Engineer: A tryptophan on a helix of the crossover junction endodeoxyribonuclease RusA marks the site that this nanobody faces.

The target sequence is: MYKIIIPGRPVPKGRPRLGKNGNVYTPRRTKQYEELIGWKTKEVIKQPLEGNIALHIRVYVKRNVFPDIDNIAKSCMDGMNGIAYKDDKQVSFLSIQRIRGEEEKVEIEIEEVTINVSHKSGS

The starting nanobody is: QLQLVESGGGLVQAGGSMRLSCAASGSISNYVMGWHRQAPGKQRELVAAIGDGGTSYDDSVKGRFTISRDNTKNTVYLQMNSLKVEDTAVYYCARMTLSGGRPIAYWGQGTQVTVSS

Analyst: That is the target's Trp39, and the binder meets it with both CDR3 and framework side chains. Every structure and binding effect here is inferred by computation, not observed in an experiment. Numbering runs sequentially along each chain, with no antibody scheme, and each variant is compared with the template, meaning the best design so far.

Engineer: Any predicted binding penalty from I104S?

Analyst: None; it's a bonus. In CDR3, Ile104 only grazes the target's Trp39, and so does serine. A small polar side chain may suit a spot where a greasy one has little to do, but the contacts don't explain the gain. I104S joins the template.

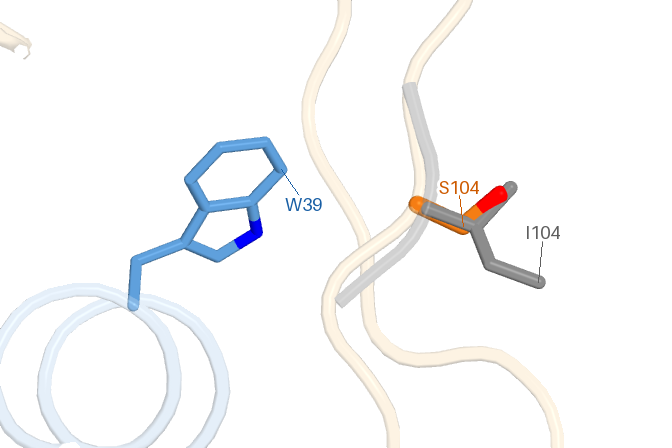
I104S beside target Trp39, with the old side chain in gray, the new one in orange and the target in blue. Throughout, dashed lines are the polar contacts of just the one model drawn; some don't hold up in repeat predictions, and the text doesn't count them.

Engineer: How is modelled binding affected by T97S?

Analyst: Positively. Thr97 in CDR3 hydrogen-bonds to the target's Glu35 and has a backbone hydrogen bond with Trp39. Serine keeps only the latter, so the Glu35 bond appears dispensable. Dropping threonine's methyl group may let the loop settle more easily. T97S is carried forward.

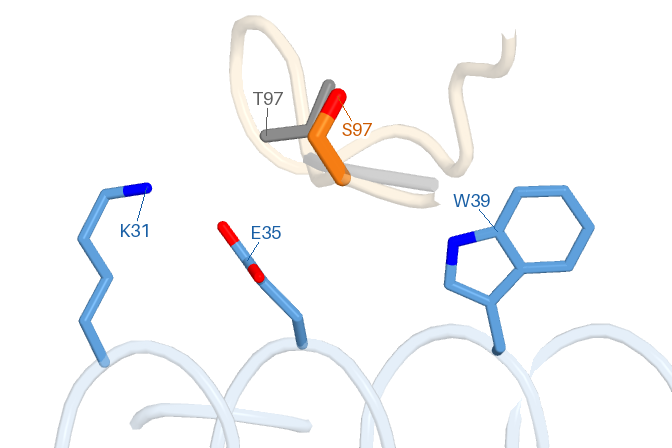
T97S with target Lys31, Glu35 and Trp39.

Engineer: Does G53L make this a better or a worse binder in the predictions?

Analyst: A far worse one. Gly53 in CDR2 lightly brushes the target's Arg9, Arg29 and Gln32, whereas leucine presses against Val11, Arg29, Gln32 and Tyr33. Elsewhere, binder Ser56 gains a hydrogen bond to target Lys40, but binder Asp52 loses contact with Arg29. The target's Glu103 loses both its salt bridge with binder Lys62 and its unfavorable closeness to binder Asp59. I infer that the added bulk shifts how this template sits. Gly53 stays.

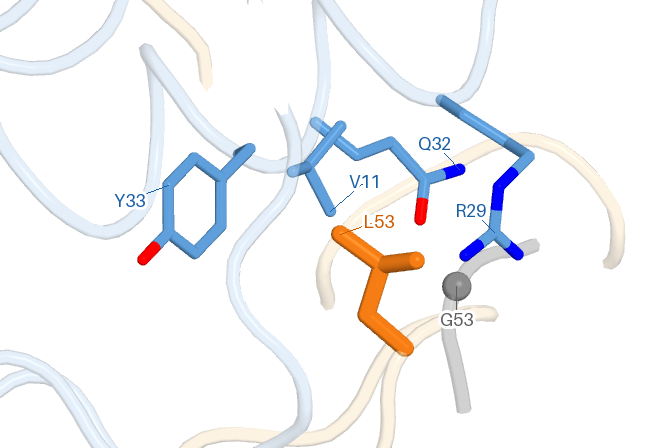
G53L with target Val11, Arg29, Gln32 and Tyr33.

Engineer: Up, down or flat: where does Y31Q send predicted binding?

Analyst: Down, a long way. Tyrosine and glutamine at this CDR1 position both scarcely reach the target's Gln32. Binder Val32 and Leu46 pick up contacts with target Glu35 and Glu43 respectively, binder Asp52 trades its Arg29 contact for a hydrogen bond to Gln32, and binder Asp59 moves clear of Glu103. None of that readily accounts for so large a loss. The template keeps Tyr31.

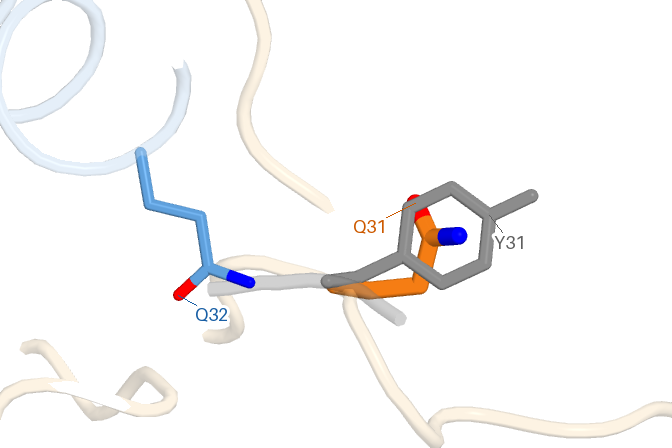
Y31Q beside target Gln32.

Engineer: Is P103V expected to enhance or reduce affinity?

Analyst: It is expected to reduce it sharply. Pro103 in CDR3 rests against the target's Trp39 and Lys42, and with valine the binder has no reliable predicted placement. Proline offers a compact nonpolar ring and also restricts the backbone, so it may hold the loop in a shape that fits the helix. The mutation is dropped.

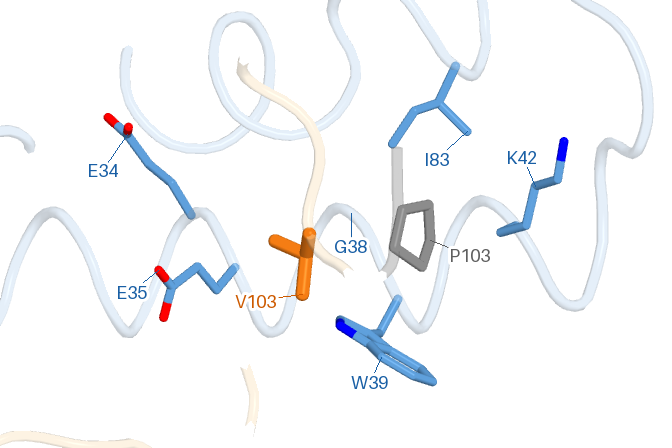
P103V laid onto the earlier design's pose, with target Glu34, Glu35, Gly38, Trp39, Lys42 and Ile83.

Engineer: Does P103I carry a computed binding penalty?

Analyst: Yes, a heavy one. Proline's fit against target Trp39 and Lys42 again gives way to an arrangement too uncertain to read contacts from. Isoleucine and valine are both nonpolar and branched near the backbone, which suggests that hydrophobicity alone cannot replace the ring. Pro103 remains.

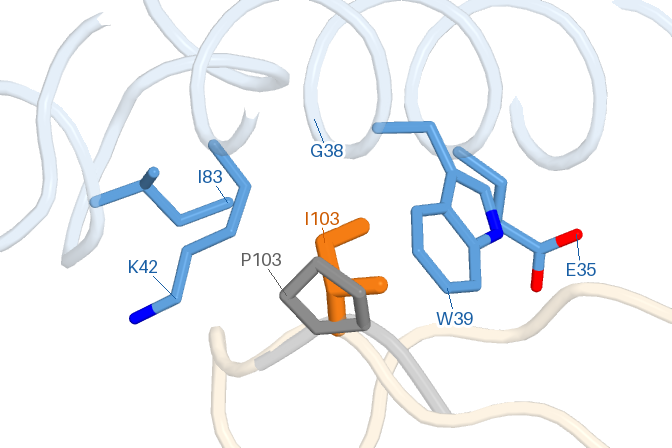
P103I with target Glu35, Gly38, Trp39, Lys42 and Ile83.

Engineer: What does V32L do to modelled binding?

Analyst: It improves it. Val32 in CDR1 lies against the target's Gln32. Leucine keeps that contact and extends to Glu35 and Leu36, while binder Asp52 gains packing against target Arg28. The longer side chain probably covers the helix surface more fully, with Leu36 as a nonpolar partner. The template now holds I104S, T97S and V32L.

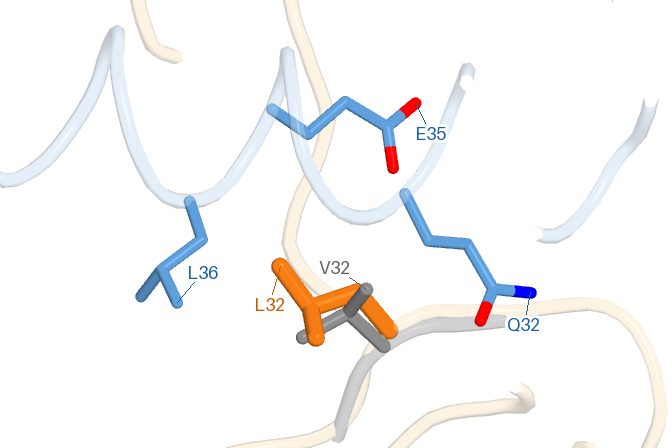
V32L with target Gln32, Glu35 and Leu36.

Engineer: Is the D52K variant predicted to be a better or a worse binder?

Analyst: Neither; it stays comparable. Asp52 in CDR2 forms a salt bridge with the target's Arg28, lies against Arg28, Arg29 and Gln32, and has a backbone hydrogen bond with Gln32. Lysine retains everything except the salt bridge. Since even a charge reversal is tolerated, that pairing seems to contribute little. The template is unchanged.

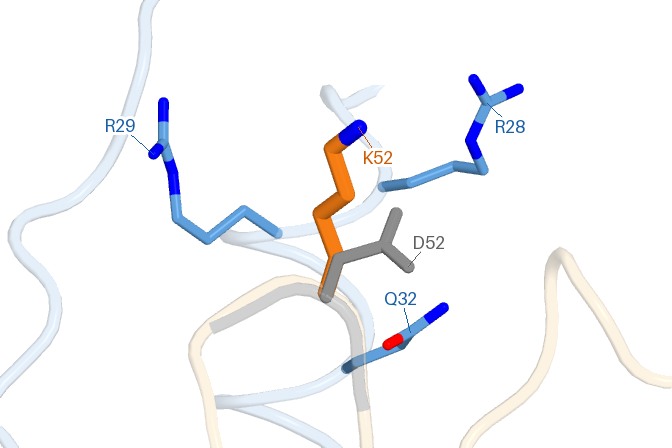
D52K with target Arg28, Arg29 and Gln32.

Engineer: Is computed binding up, down or flat with Y31S?

Analyst: Flat. Serine, like tyrosine, makes only glancing contact with the target's Gln32. This template evidently does not need the aromatic ring, so ring loss alone is a poor explanation for Y31Q, although that variant also lacks V32L. Tyr31 is retained.

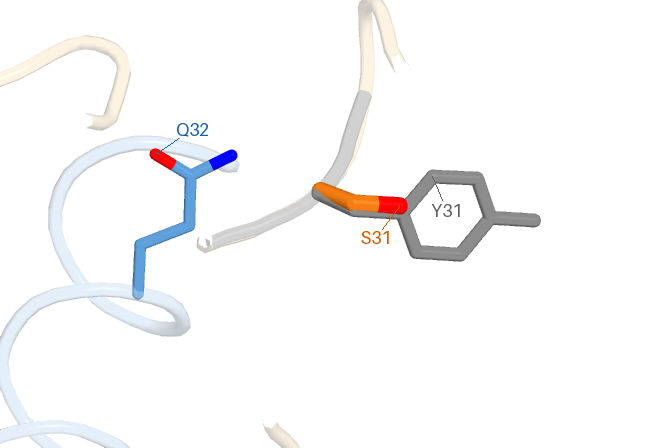
Y31S beside target Gln32.

Engineer: Should we expect S56G to raise or lower affinity?

Analyst: It is expected to do neither. Ser56 in CDR2 sits against the target's Pro7, on a strand, and glycine just skims Pro7 and Gly8. The serine's small contact is apparently worth little. With no gain, the template keeps Ser56.

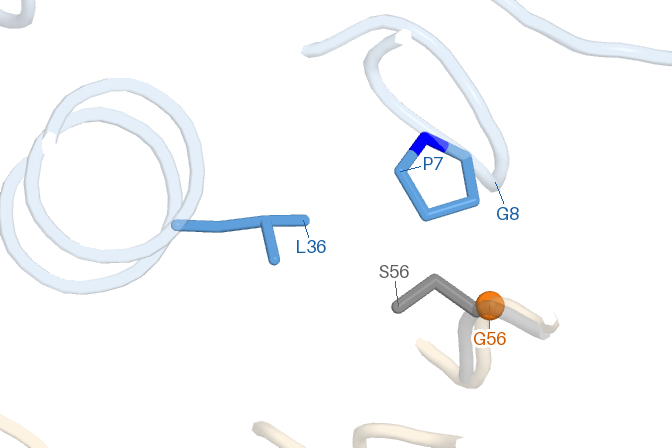
S56G with target Pro7, Gly8 and Leu36.

Engineer: Any cost to predicted binding from N30D?

Analyst: None, and no bonus either. Asn30 in CDR1 leans on the target's Arg28 and hydrogen-bonds to it. Aspartate turns that bond into a salt bridge, preserving the packing and a backbone hydrogen bond with Gln32. The added attraction may be offset by the cost of taking water away from a charge. Asn30 stays.

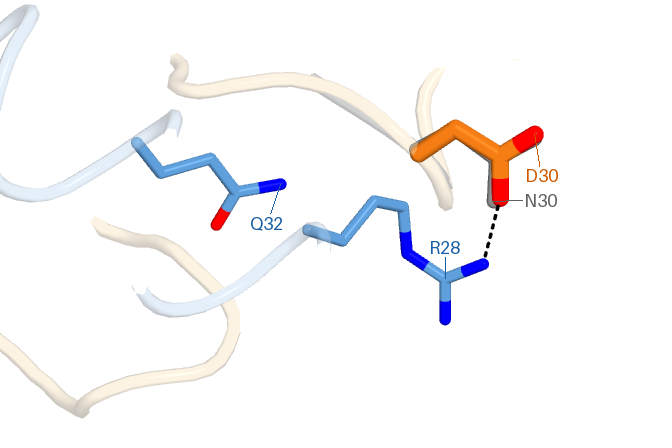
N30D with target Arg28 and Gln32.

Engineer: How is computed binding affected by D52A?

Analyst: It isn't, really. Alanine gives up the salt bridge to target Arg28 and the packing against Gln32, yet still touches Arg28 and Arg29 and keeps the backbone bond with Gln32. As with lysine, the acidic group looks optional. The mutation is not adopted.

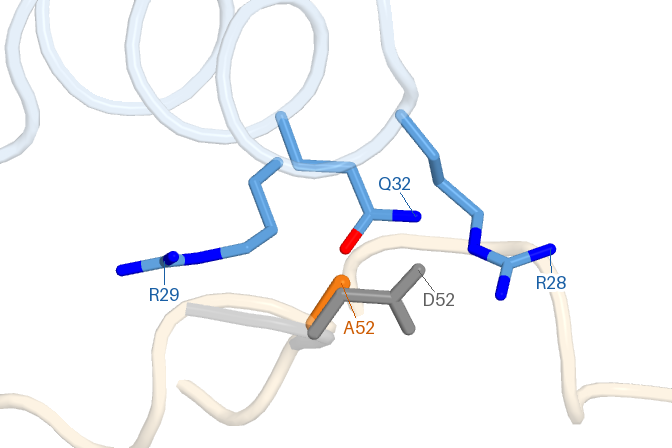
D52A with target Arg28, Arg29 and Gln32.

Engineer: Would you assess D52E as giving a better or a worse binder?

Analyst: Neither; the prediction is comparable. Glutamate preserves the salt bridge with target Arg28, the contact with Arg29 and the backbone bond with Gln32, but no longer nestles against Arg28 or Gln32. Every residue tried here shares that backbone bond and the Arg29 contact, which may matter more than charge or length. Asp52 remains.

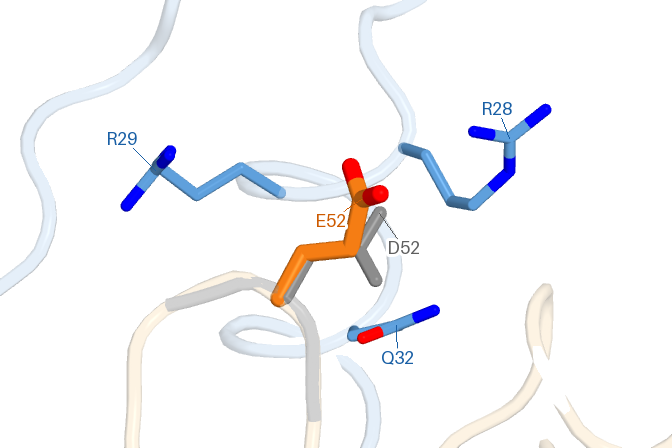
D52E with target Arg28, Arg29 and Gln32.

Engineer: Up, down or flat for S104A?

Analyst: Predicted binding is flat. Alanine, like serine, is at the very fringe of target Trp39. The hydroxyl therefore seems unimportant, and the benefit of I104S may come from removing a bulky, branched side chain from CDR3. The template keeps Ser104.

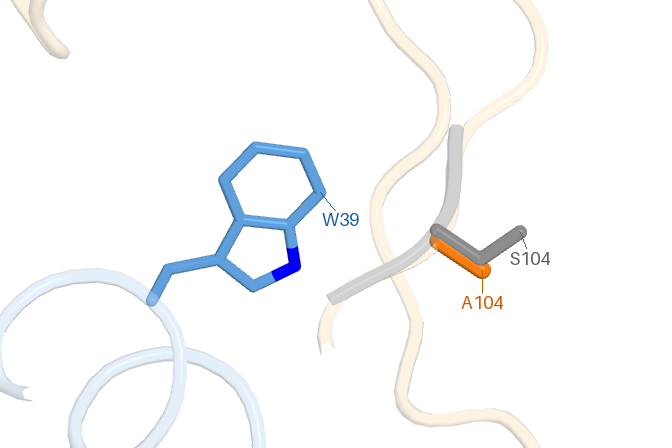
S104A beside target Trp39.

Engineer: On the current template, is G53L expected to enhance or reduce affinity?

Analyst: It is expected to do neither. In place of glycine's faint contacts, leucine now lies against the target's Gln32, Tyr33 and Leu36, and binder Asp58 gains a salt bridge to target Lys40. The two templates given this mutation differ only by V32L, so binder Leu32 seems to let the extra bulk settle differently. Tolerance brings no advantage, though, and Gly53 stays.

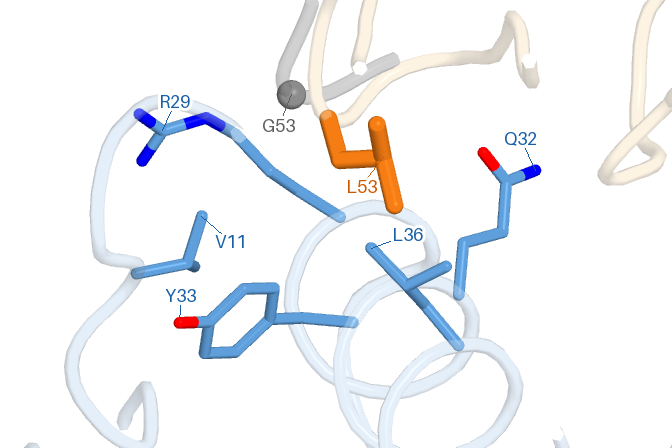
G53L with target Val11, Arg29, Gln32, Tyr33 and Leu36.

Engineer: Is there a modelled binding penalty from S56V?

Analyst: No, nor a bonus. Valine keeps serine's contact with target Pro7 and adds Gly8 and Leu36, and the salt bridge from binder Asp58 to target Lys40 appears here too. Neither trimming nor enlarging this side chain moves the prediction, so the position probably bears little load. The template stands.

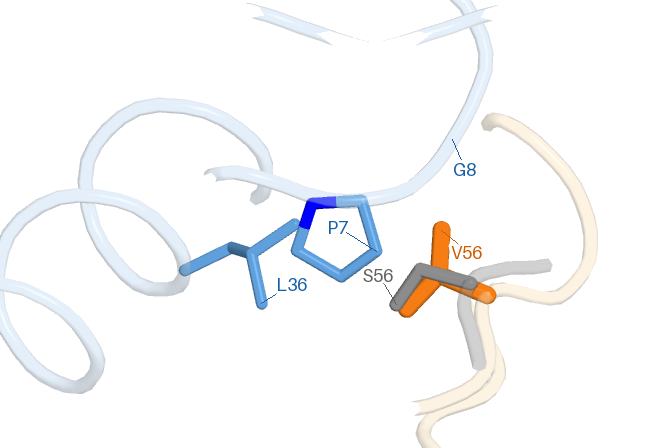
S56V with target Pro7, Gly8 and Leu36.

Engineer: Which design ranks best overall?

Analyst: The one carrying V32L, T97S and I104S. It is predicted to bind far better than the start, and its interface is modelled with confidence.

Its sequence is: QLQLVESGGGLVQAGGSMRLSCAASGSISNYLMGWHRQAPGKQRELVAAIGDGGTSYDDSVKGRFTISRDNTKNTVYLQMNSLKVEDTAVYYCARMSLSGGRPSAYWGQGTQVTVSS

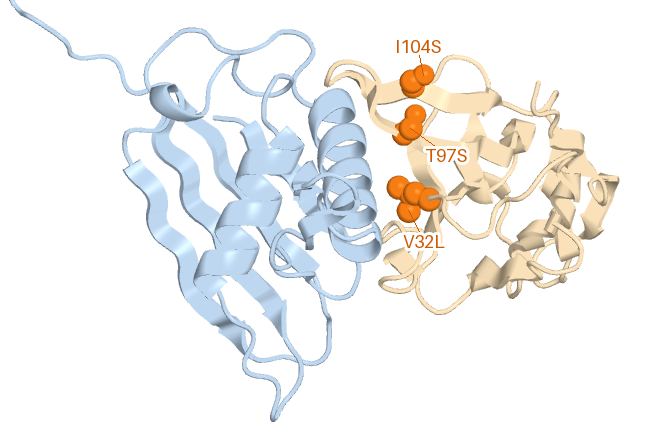
The whole final complex, with the target in pale blue, the binder in pale orange and the side chains changed by V32L, T97S and I104S as orange spheres.

Engineer: So what does this target want from a binder?

Analyst: The predictions favor close, largely nonpolar packing along the target helix. Its Trp39 is surrounded by the binder's Met96, Pro103 and Ala105 from CDR3 and His36 and Trp107 from the framework, with binder Leu98 against Glu35 and Gly38. Of those binder residues only Pro103 is varied, and proline is strongly preferred to valine or isoleucine. Leucine is favored over valine at binder position 32, where it reaches target Leu36, as are serine over threonine at 97 and a small side chain at 104.

Binder positions 30, 52 and 56 accept the substitutions tried, and neither a salt bridge to target Arg28 nor extra packing near Pro7 earns a predicted gain. The changes to avoid are branched replacements for Pro103, glutamine at 31, and leucine at 53, which is costly alongside Val32 and merely tolerated alongside Leu32.